Engineer: Which surface of the toxin YoeB does this antibody Fv cover? Here are the sequences.

Target: MNIEFTPEGWEDYLWFQQNDKAGLKRINLLIKSIQREPFDGLGKPEPLKHNLSGFWSRRITGEHRLVYAVEDDEIRVVMCRYHY

Starting design: VH: EVQLVESGGGLVQPGGSLRLSCAASGFILRFASINWVRQAPGKGLEWVGEISLKNLKVTTHYAESVKGRFTISRDDSKNSLYLQMNSLKTEDTAVYYCARRPLYDPSENGRKALNVPWGQGTTVTVSS VL: DIVMTQTPLSLSVTPGQPASISCKSSQSLLRSNGRTGLNWVLQKPGQSPQRLIYEVSNRYSGVPDRFSGSGSGTDFTLKISRVEAEDVGVYYCMQSKPPYTFGQGTKLEIK

Here is the predicted structure of the unmutated complex.
Amino acid sequence: MNIEFTPEGWEDYLWFQQNDKAGLKRINLLIKSIQREPFDGLGKPEPLKHNLSGFWSRRITGEHRLVYAVEDDEIRVVMCRYHY
Amino acid sequence: EVQLVESGGGLVQPGGSLRLSCAASGFILRFASINWVRQAPGKGLEWVGEISLKNLKVTTHYAESVKGRFTISRDDSKNSLYLQMNSLKTEDTAVYYCARRPLYDPSENGRKALNVPWGQGTTVTVSS
Amino acid sequence: DIVMTQTPLSLSVTPGQPASISCKSSQSLLRSNGRTGLNWVLQKPGQSPQRLIYEVSNRYSGVPDRFSGSGSGTDFTLKISRVEAEDVGVYYCMQSKPPYTFGQGTKLEIK
Repeated sequence: MNIEFTPEGWEDYLWFQQNDKAGLKRINLLIKSIQREPFDGLGKPEPLKHNLSGFWSRRITGEHRLVYAVEDDEIRVVMCRYHY
Repeated sequence: EVQLVESGGGLVQPGGSLRLSCAASGFILRFASINWVRQAPGKGLEWVGEISLKNLKVTTHYAESVKGRFTISRDDSKNSLYLQMNSLKTEDTAVYYCARRPLYDPSENGRKALNVPWGQGTTVTVSS
Repeated sequence: DIVMTQTPLSLSVTPGQPASISCKSSQSLLRSNGRTGLNWVLQKPGQSPQRLIYEVSNRYSGVPDRFSGSGSGTDFTLKISRVEAEDVGVYYCMQSKPPYTFGQGTKLEIK
């Protein structure tokens, strides 16, 4: 399943690349887990509510979440920093 | 409450212009893919165009019948999108709806997100 | 674009009797993740369209269980086990691989 980043999600990914290499490695493992099983696996996958209904989260750290959805045949990553 | 509300329809002469609005509430528009769909009087549903995020970009696509005349844009600060209609023709007369592309989500909350209702639409009449 | 073809285009049914609507796509709607983006929509007289079924066979909340969807690949069917007066309207199939495309619609009337 292909991975697509929104512009915001990609800027967050690049921030980890420059500022938090351990977090980046975690994000990469989470992405592989999502590609294998979008709604189960690493990082305590949770469906989101309210204005993010239809999106899911995986825990990167206590501070950061990976927020994504499945649209068509693709995984869309919309955020990697902070809580939603 | 998740909804899309269309507005801006009216009566316009052939060759004229009109801008329709679609206001989103209950979800973040910039993370969604949205379609414009229309229905001419007594006819079926016809796709008009879409706005989505592909390849790190905002992308738009249009039905051949409106390409070059209609433009979809959005204003993320107002959580709204627009359909700018130029060079209007009598065959553009229709009720216009906006509709969110469904997300696949097996959770109970995701079923609610998948069920974004259609609004009442906004009526465009193009005649002399 | 994926062309969606419905048959019949109109249907007149005695109340309490079953109804069946066919929808065919010009190419397979099966995705690599095993999902099929085929949906059904009802437009009752004088109303906006309302969603009935997503992903071939799943009813939206509030849709009666007399509605069922089936099919795979390019061939899909909507069935109403016992038609009621409130079921009148135009039924559209639609596919949700961008861009959206709709069938021509099937008008259901009570005989």

Analyst: It covers strand residues including F5, W56, V70, E71 and R76, the helix around P7 to W10, and loops carrying F39, H50 to F55, D72 and D73. I mark binder residues as heavy or light; all others are the target's. Numbering runs sequentially along each chain. The structures are modelled and the binding effects predicted from them, not measured.

Engineer: In the first round, does heavy L56D weaken binding?

Analyst: Yes, predicted binding is far weaker. This CDR-H2 leucine rests against the target's F5 and W10, whereas the aspartate variant cannot be placed reliably. A charge beside those aromatic rings is probably costly. The start remains the running best.

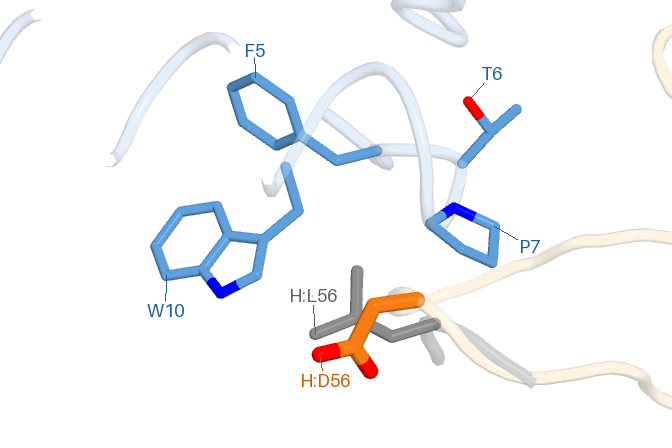
Heavy L56D near target F5, T6, P7 and W10, with the old side chain gray, the new one orange and target residues blue. Here and below, any dashes link polar atoms that lie close in one sampled model; a bond that most other predictions lack is treated as absent in the text.

Engineer: Does light N33R strengthen the binder's hold?

Analyst: No, predicted binding stays roughly where it was. This CDR-L1 position still touches M1 but loses its hydrogen bond to D73. Elsewhere, heavy P106 and S107 gain contact with W56, while light R31 and heavy A113 lose packing. These shifts may cancel, and the mutation is not kept.

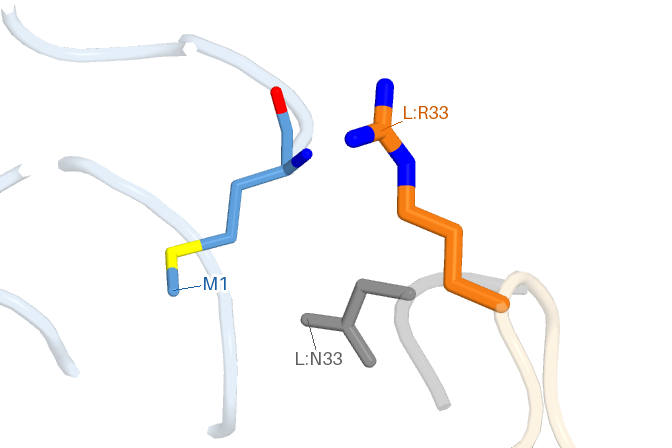
Light N33R near target M1, with the old binder laid onto the new pose.

Engineer: Does heavy N109Y leave affinity intact?

Analyst: No, predicted affinity drops sharply, so asparagine stays. It lies against K49 from CDR-H3. Tyrosine may be too bulky there, but the variant has no dependable pose to confirm that.

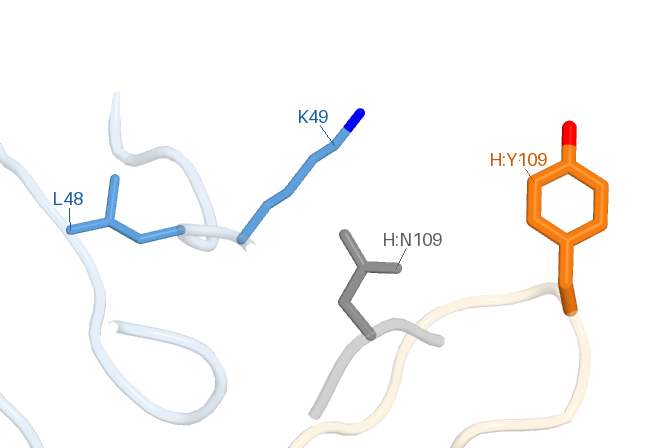
Heavy N109Y near target L48 and K49, with the variant laid onto the earlier design's pose.

Engineer: Does heavy N55D weaken binding?

Analyst: No, modelled binding looks unaffected. The CDR-H2 asparagine only grazes E4. Aspartate makes a backbone hydrogen bond to it but brings two negative charges together, and heavy L53 loses contact with P7. It seems an even trade, and the running best stands.

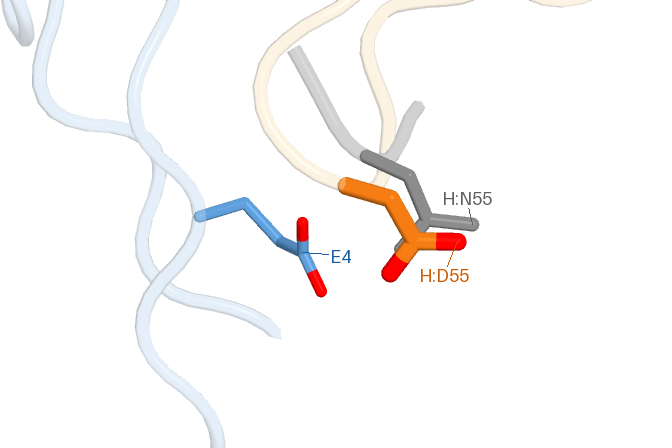
Heavy N55D beside target E4.

Engineer: Does heavy Y104D strengthen the hold on the target?

Analyst: No, binding is predicted to get far weaker. This CDR-H3 tyrosine lies against F39 and V70, and its backbone hydrogen-bonds to that of V70. With aspartate, the pose is uncertain. Replacing a ring with a charge likely suits these nonpolar neighbours poorly, so tyrosine stays.

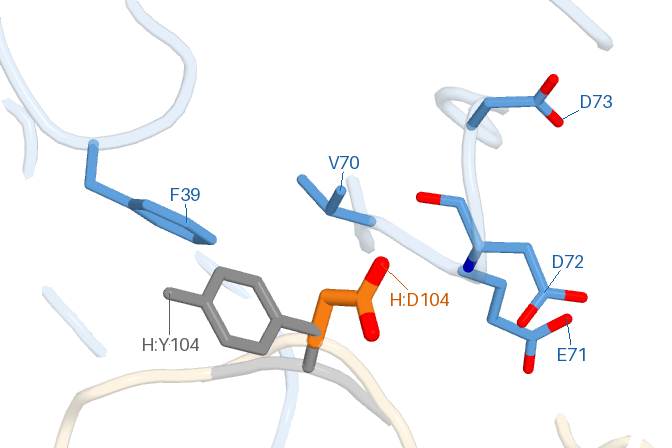
Heavy Y104D among target F39, V70, E71, D72 and D73.

Engineer: Is affinity intact after heavy R100S?

Analyst: No, computed affinity drops, and the mutation is set aside. The arginine only brushes S53 and F55, and serine makes no lasting contact. That explains little, though the long side chain might help shape CDR-H3.

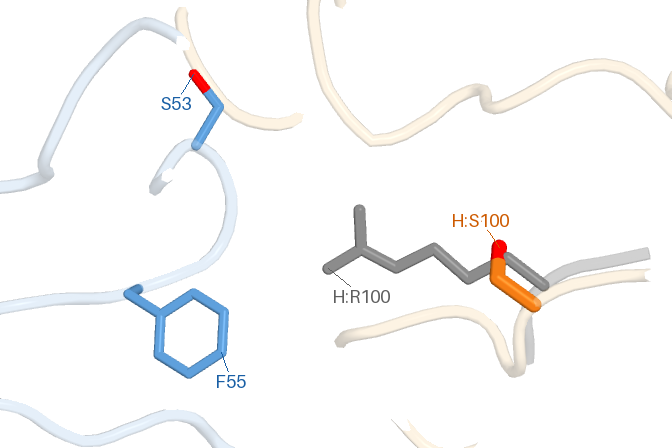
Heavy R100S near target S53 and F55.

Engineer: Does heavy D105T weaken binding?

Analyst: No, it strengthens predicted binding and joins the running best. The CDR-H3 aspartate contacts G54 and W56, hydrogen-bonding to the latter, while threonine just skims F39 and W56. The benefit may arise elsewhere: heavy P106 settles against W56, heavy S33 hydrogen-bonds to R76, and heavy R111 to the backbone of D72. Some packing against P7, F39 and P47 is lost in exchange.

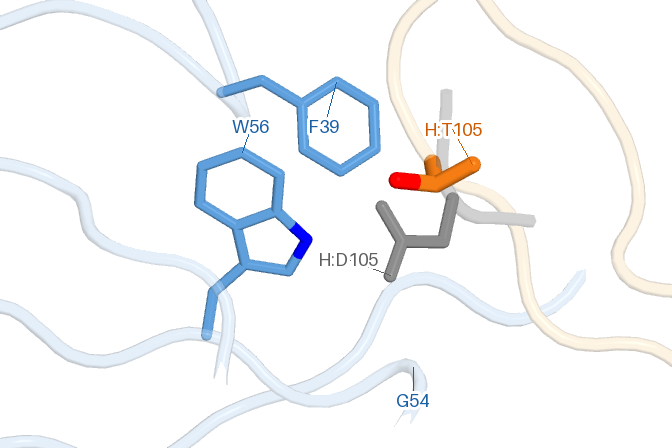
Heavy D105T near target F39, G54 and W56.

Engineer: With that threonine in place, does heavy R101L strengthen the hold?

Analyst: No, modelled binding gets far weaker, so arginine stays. From CDR-H3 it forms salt bridges with E71 and D72, despite the positive R76 nearby. With leucine, the binder adopts a different pose in which this residue meets P7. A nonpolar side chain probably fits the acidic patch badly.

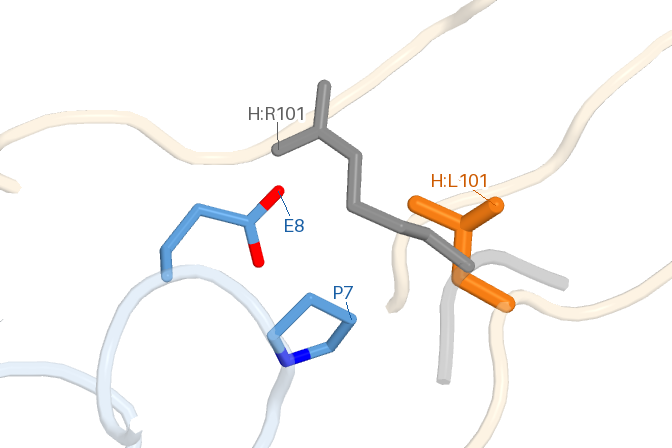
Heavy R101L with target P7 and E8, the old binder laid onto the new pose.

Engineer: Does heavy A32S preserve affinity?

Analyst: Yes, predicted affinity is intact. The CDR-H1 alanine hardly reaches R76, and serine finds no steady partner. Heavy R30 loses packing against E8, and the framework's heavy D76 comes near that like charge, apparently at little cost. The running best is unchanged.

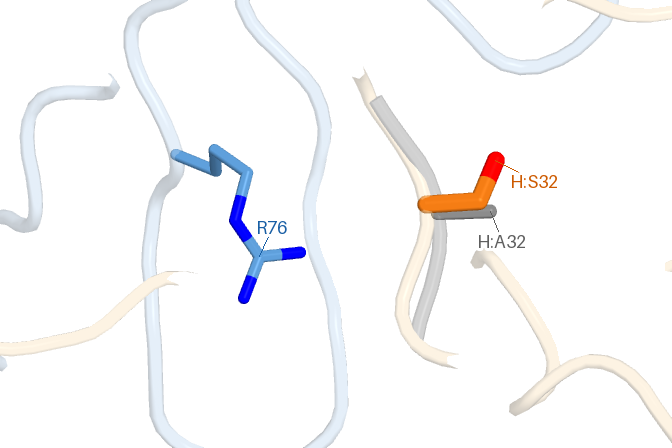
Heavy A32S near target R76.

Engineer: Does heavy L56G weaken binding?

Analyst: No, it is predicted to strengthen it, and is carried forward. Leucine's packing against F5 and W10 gives way to a hydrogen bond between the backbones of glycine and F5. The previous round's shifts around E8 recur. Having no side chain may let the main chain approach closely, without the charge that aspartate brings to this spot.

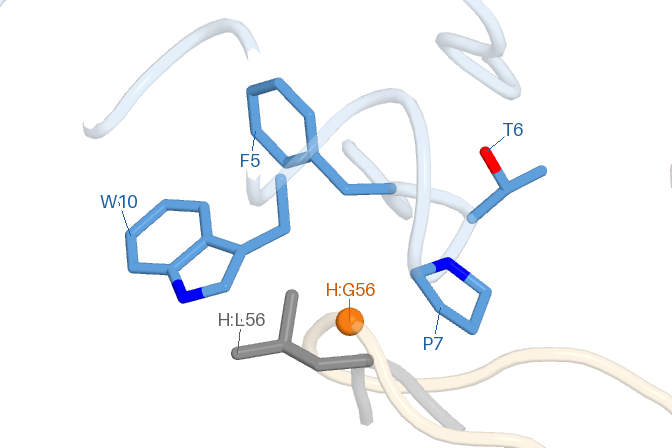
Heavy L56G near target F5, T6, P7 and W10.

Engineer: On that new running best, does heavy R101N strengthen the hold?

Analyst: No, computed binding stays about level, and arginine is retained. Here it forms salt bridges with E71 and E74, whereas asparagine has no stable contact, and light E55 ends up near the similarly charged D72. So the bridges look dispensable in this design. Leucine's trouble may be its nonpolar character, although that round also lacks heavy G56.

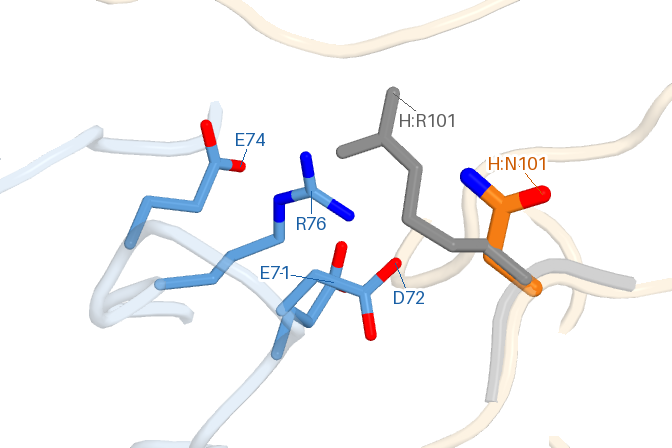
Heavy R101N near target E71, D72, E74 and R76.

Engineer: Does heavy S33D leave affinity intact?

Analyst: Yes, expected affinity is about the same. The CDR-H1 serine hydrogen-bonds to E71 and R76. Aspartate forms a salt bridge with R76 but sits near the negative E71 and E74, and heavy L53 loses its backbone bond to R76. Attraction and repulsion plausibly balance, and serine stays.

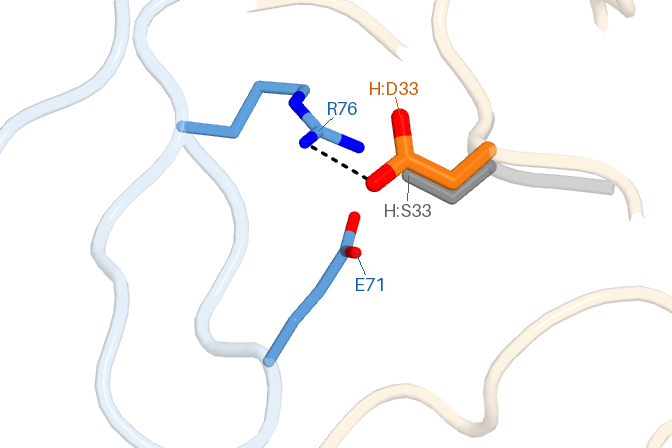
Heavy S33D beside target E71 and R76.

Engineer: Does light R31N weaken binding?

Analyst: No, binding looks unaffected in the prediction. The CDR-L1 arginine leans on D73, while asparagine hydrogen-bonds to it, and heavy S52 gains a bond to R76. Either polar side chain seems acceptable, and the running best keeps arginine.

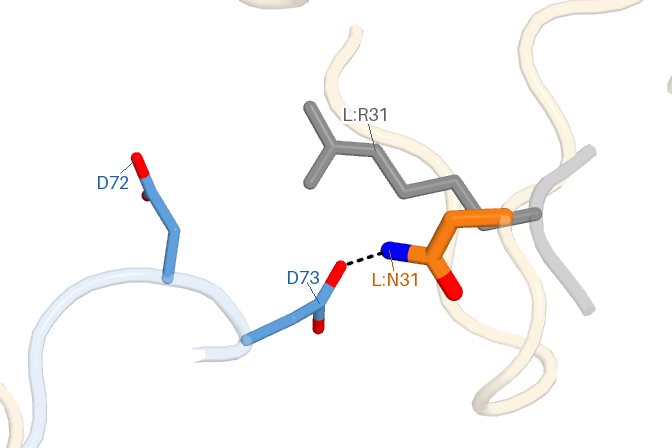
Light R31N near target D72 and D73.

Engineer: Does heavy T105Y tighten the binder's grip?

Analyst: No, predicted binding gets weaker, so threonine stays. It lightly touches F39 and W56, while tyrosine only grazes F39. Such faint contacts leave the cause unclear, but the ring may disturb CDR-H3 without adding useful packing.

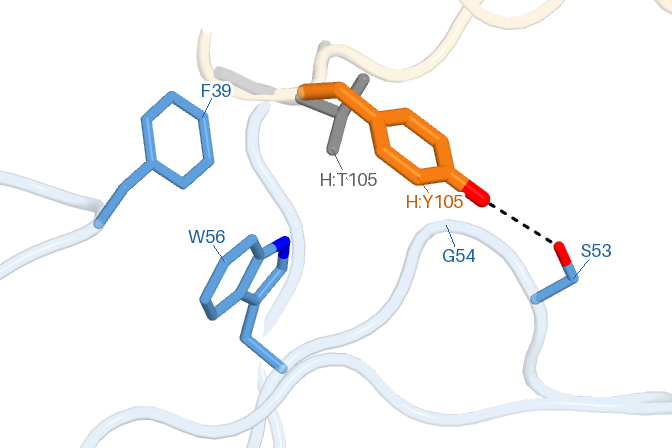
Heavy T105Y near target F39, S53, G54 and W56.

Engineer: Does heavy L53I leave affinity as it is?

Analyst: No, predicted affinity actually increases, and the mutation is kept. Both side chains sit against T6 and R76 from CDR-H2. This position loses its backbone hydrogen bond to R76, but heavy F31 gains one, and heavy S52 also bonds to R76. Branching nearer the backbone may position those neighbours better.

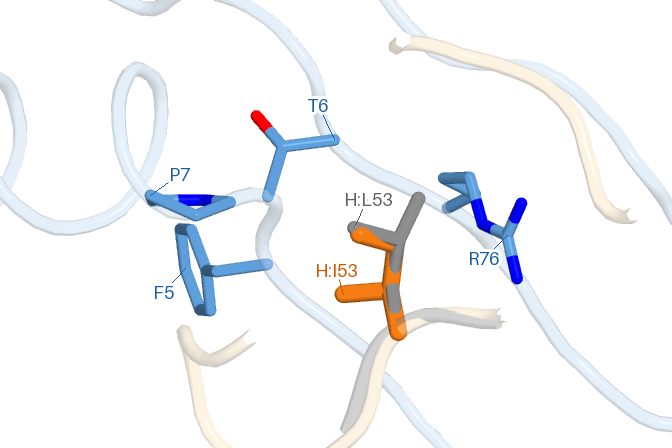
Heavy L53I near target F5, T6, P7 and R76.

Engineer: Which design ranks highest overall?

Analyst: The one carrying heavy D105T, L56G and L53I. It is predicted to bind far better than the start, and its interface is modelled with confidence.

Final design: VH: EVQLVESGGGLVQPGGSLRLSCAASGFILRFASINWVRQAPGKGLEWVGEISIKNGKVTTHYAESVKGRFTISRDDSKNSLYLQMNSLKTEDTAVYYCARRPLYTPSENGRKALNVPWGQGTTVTVSS VL: DIVMTQTPLSLSVTPGQPASISCKSSQSLLRSNGRTGLNWVLQKPGQSPQRLIYEVSNRYSGVPDRFSGSGSGTDFTLKISRVEAEDVGVYYCMQSKPPYTFGQGTKLEIK

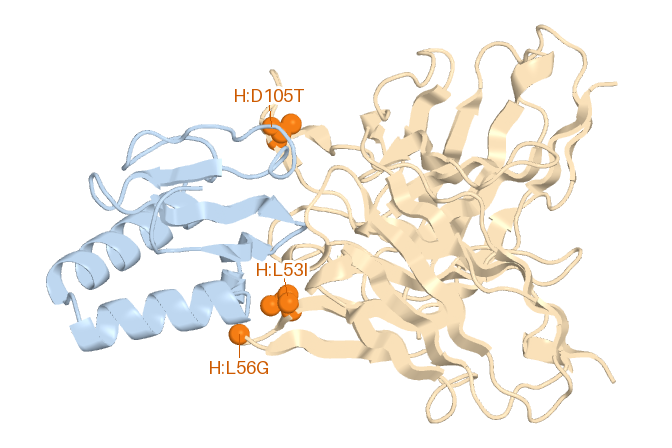
The whole final complex, with the target pale blue, the binder pale orange and side chains that differ from the start as orange spheres.

Engineer: What does this target want from a binder?

Analyst: The predictions favor nonpolar packing combined with backbone pairing. Heavy F31 and L103 cover the surface around F55, and heavy P106 meets F39 and W56, though no round varies them. Tyrosine at heavy 104 pairs with the backbone of V70, and glycine at heavy 56 with that of F5. Isoleucine is favored at heavy 53, with neighbours hydrogen-bonding to R76, and compact, neutral threonine at heavy 105.

Facing the acidic stretch from E71 to E74, the predictions accept either arginine or asparagine at heavy 101, light 31 and light 33. They disfavor aspartate at heavy 56 or 104, tyrosine at heavy 105 or 109, leucine at heavy 101, and shortening heavy R100 to serine.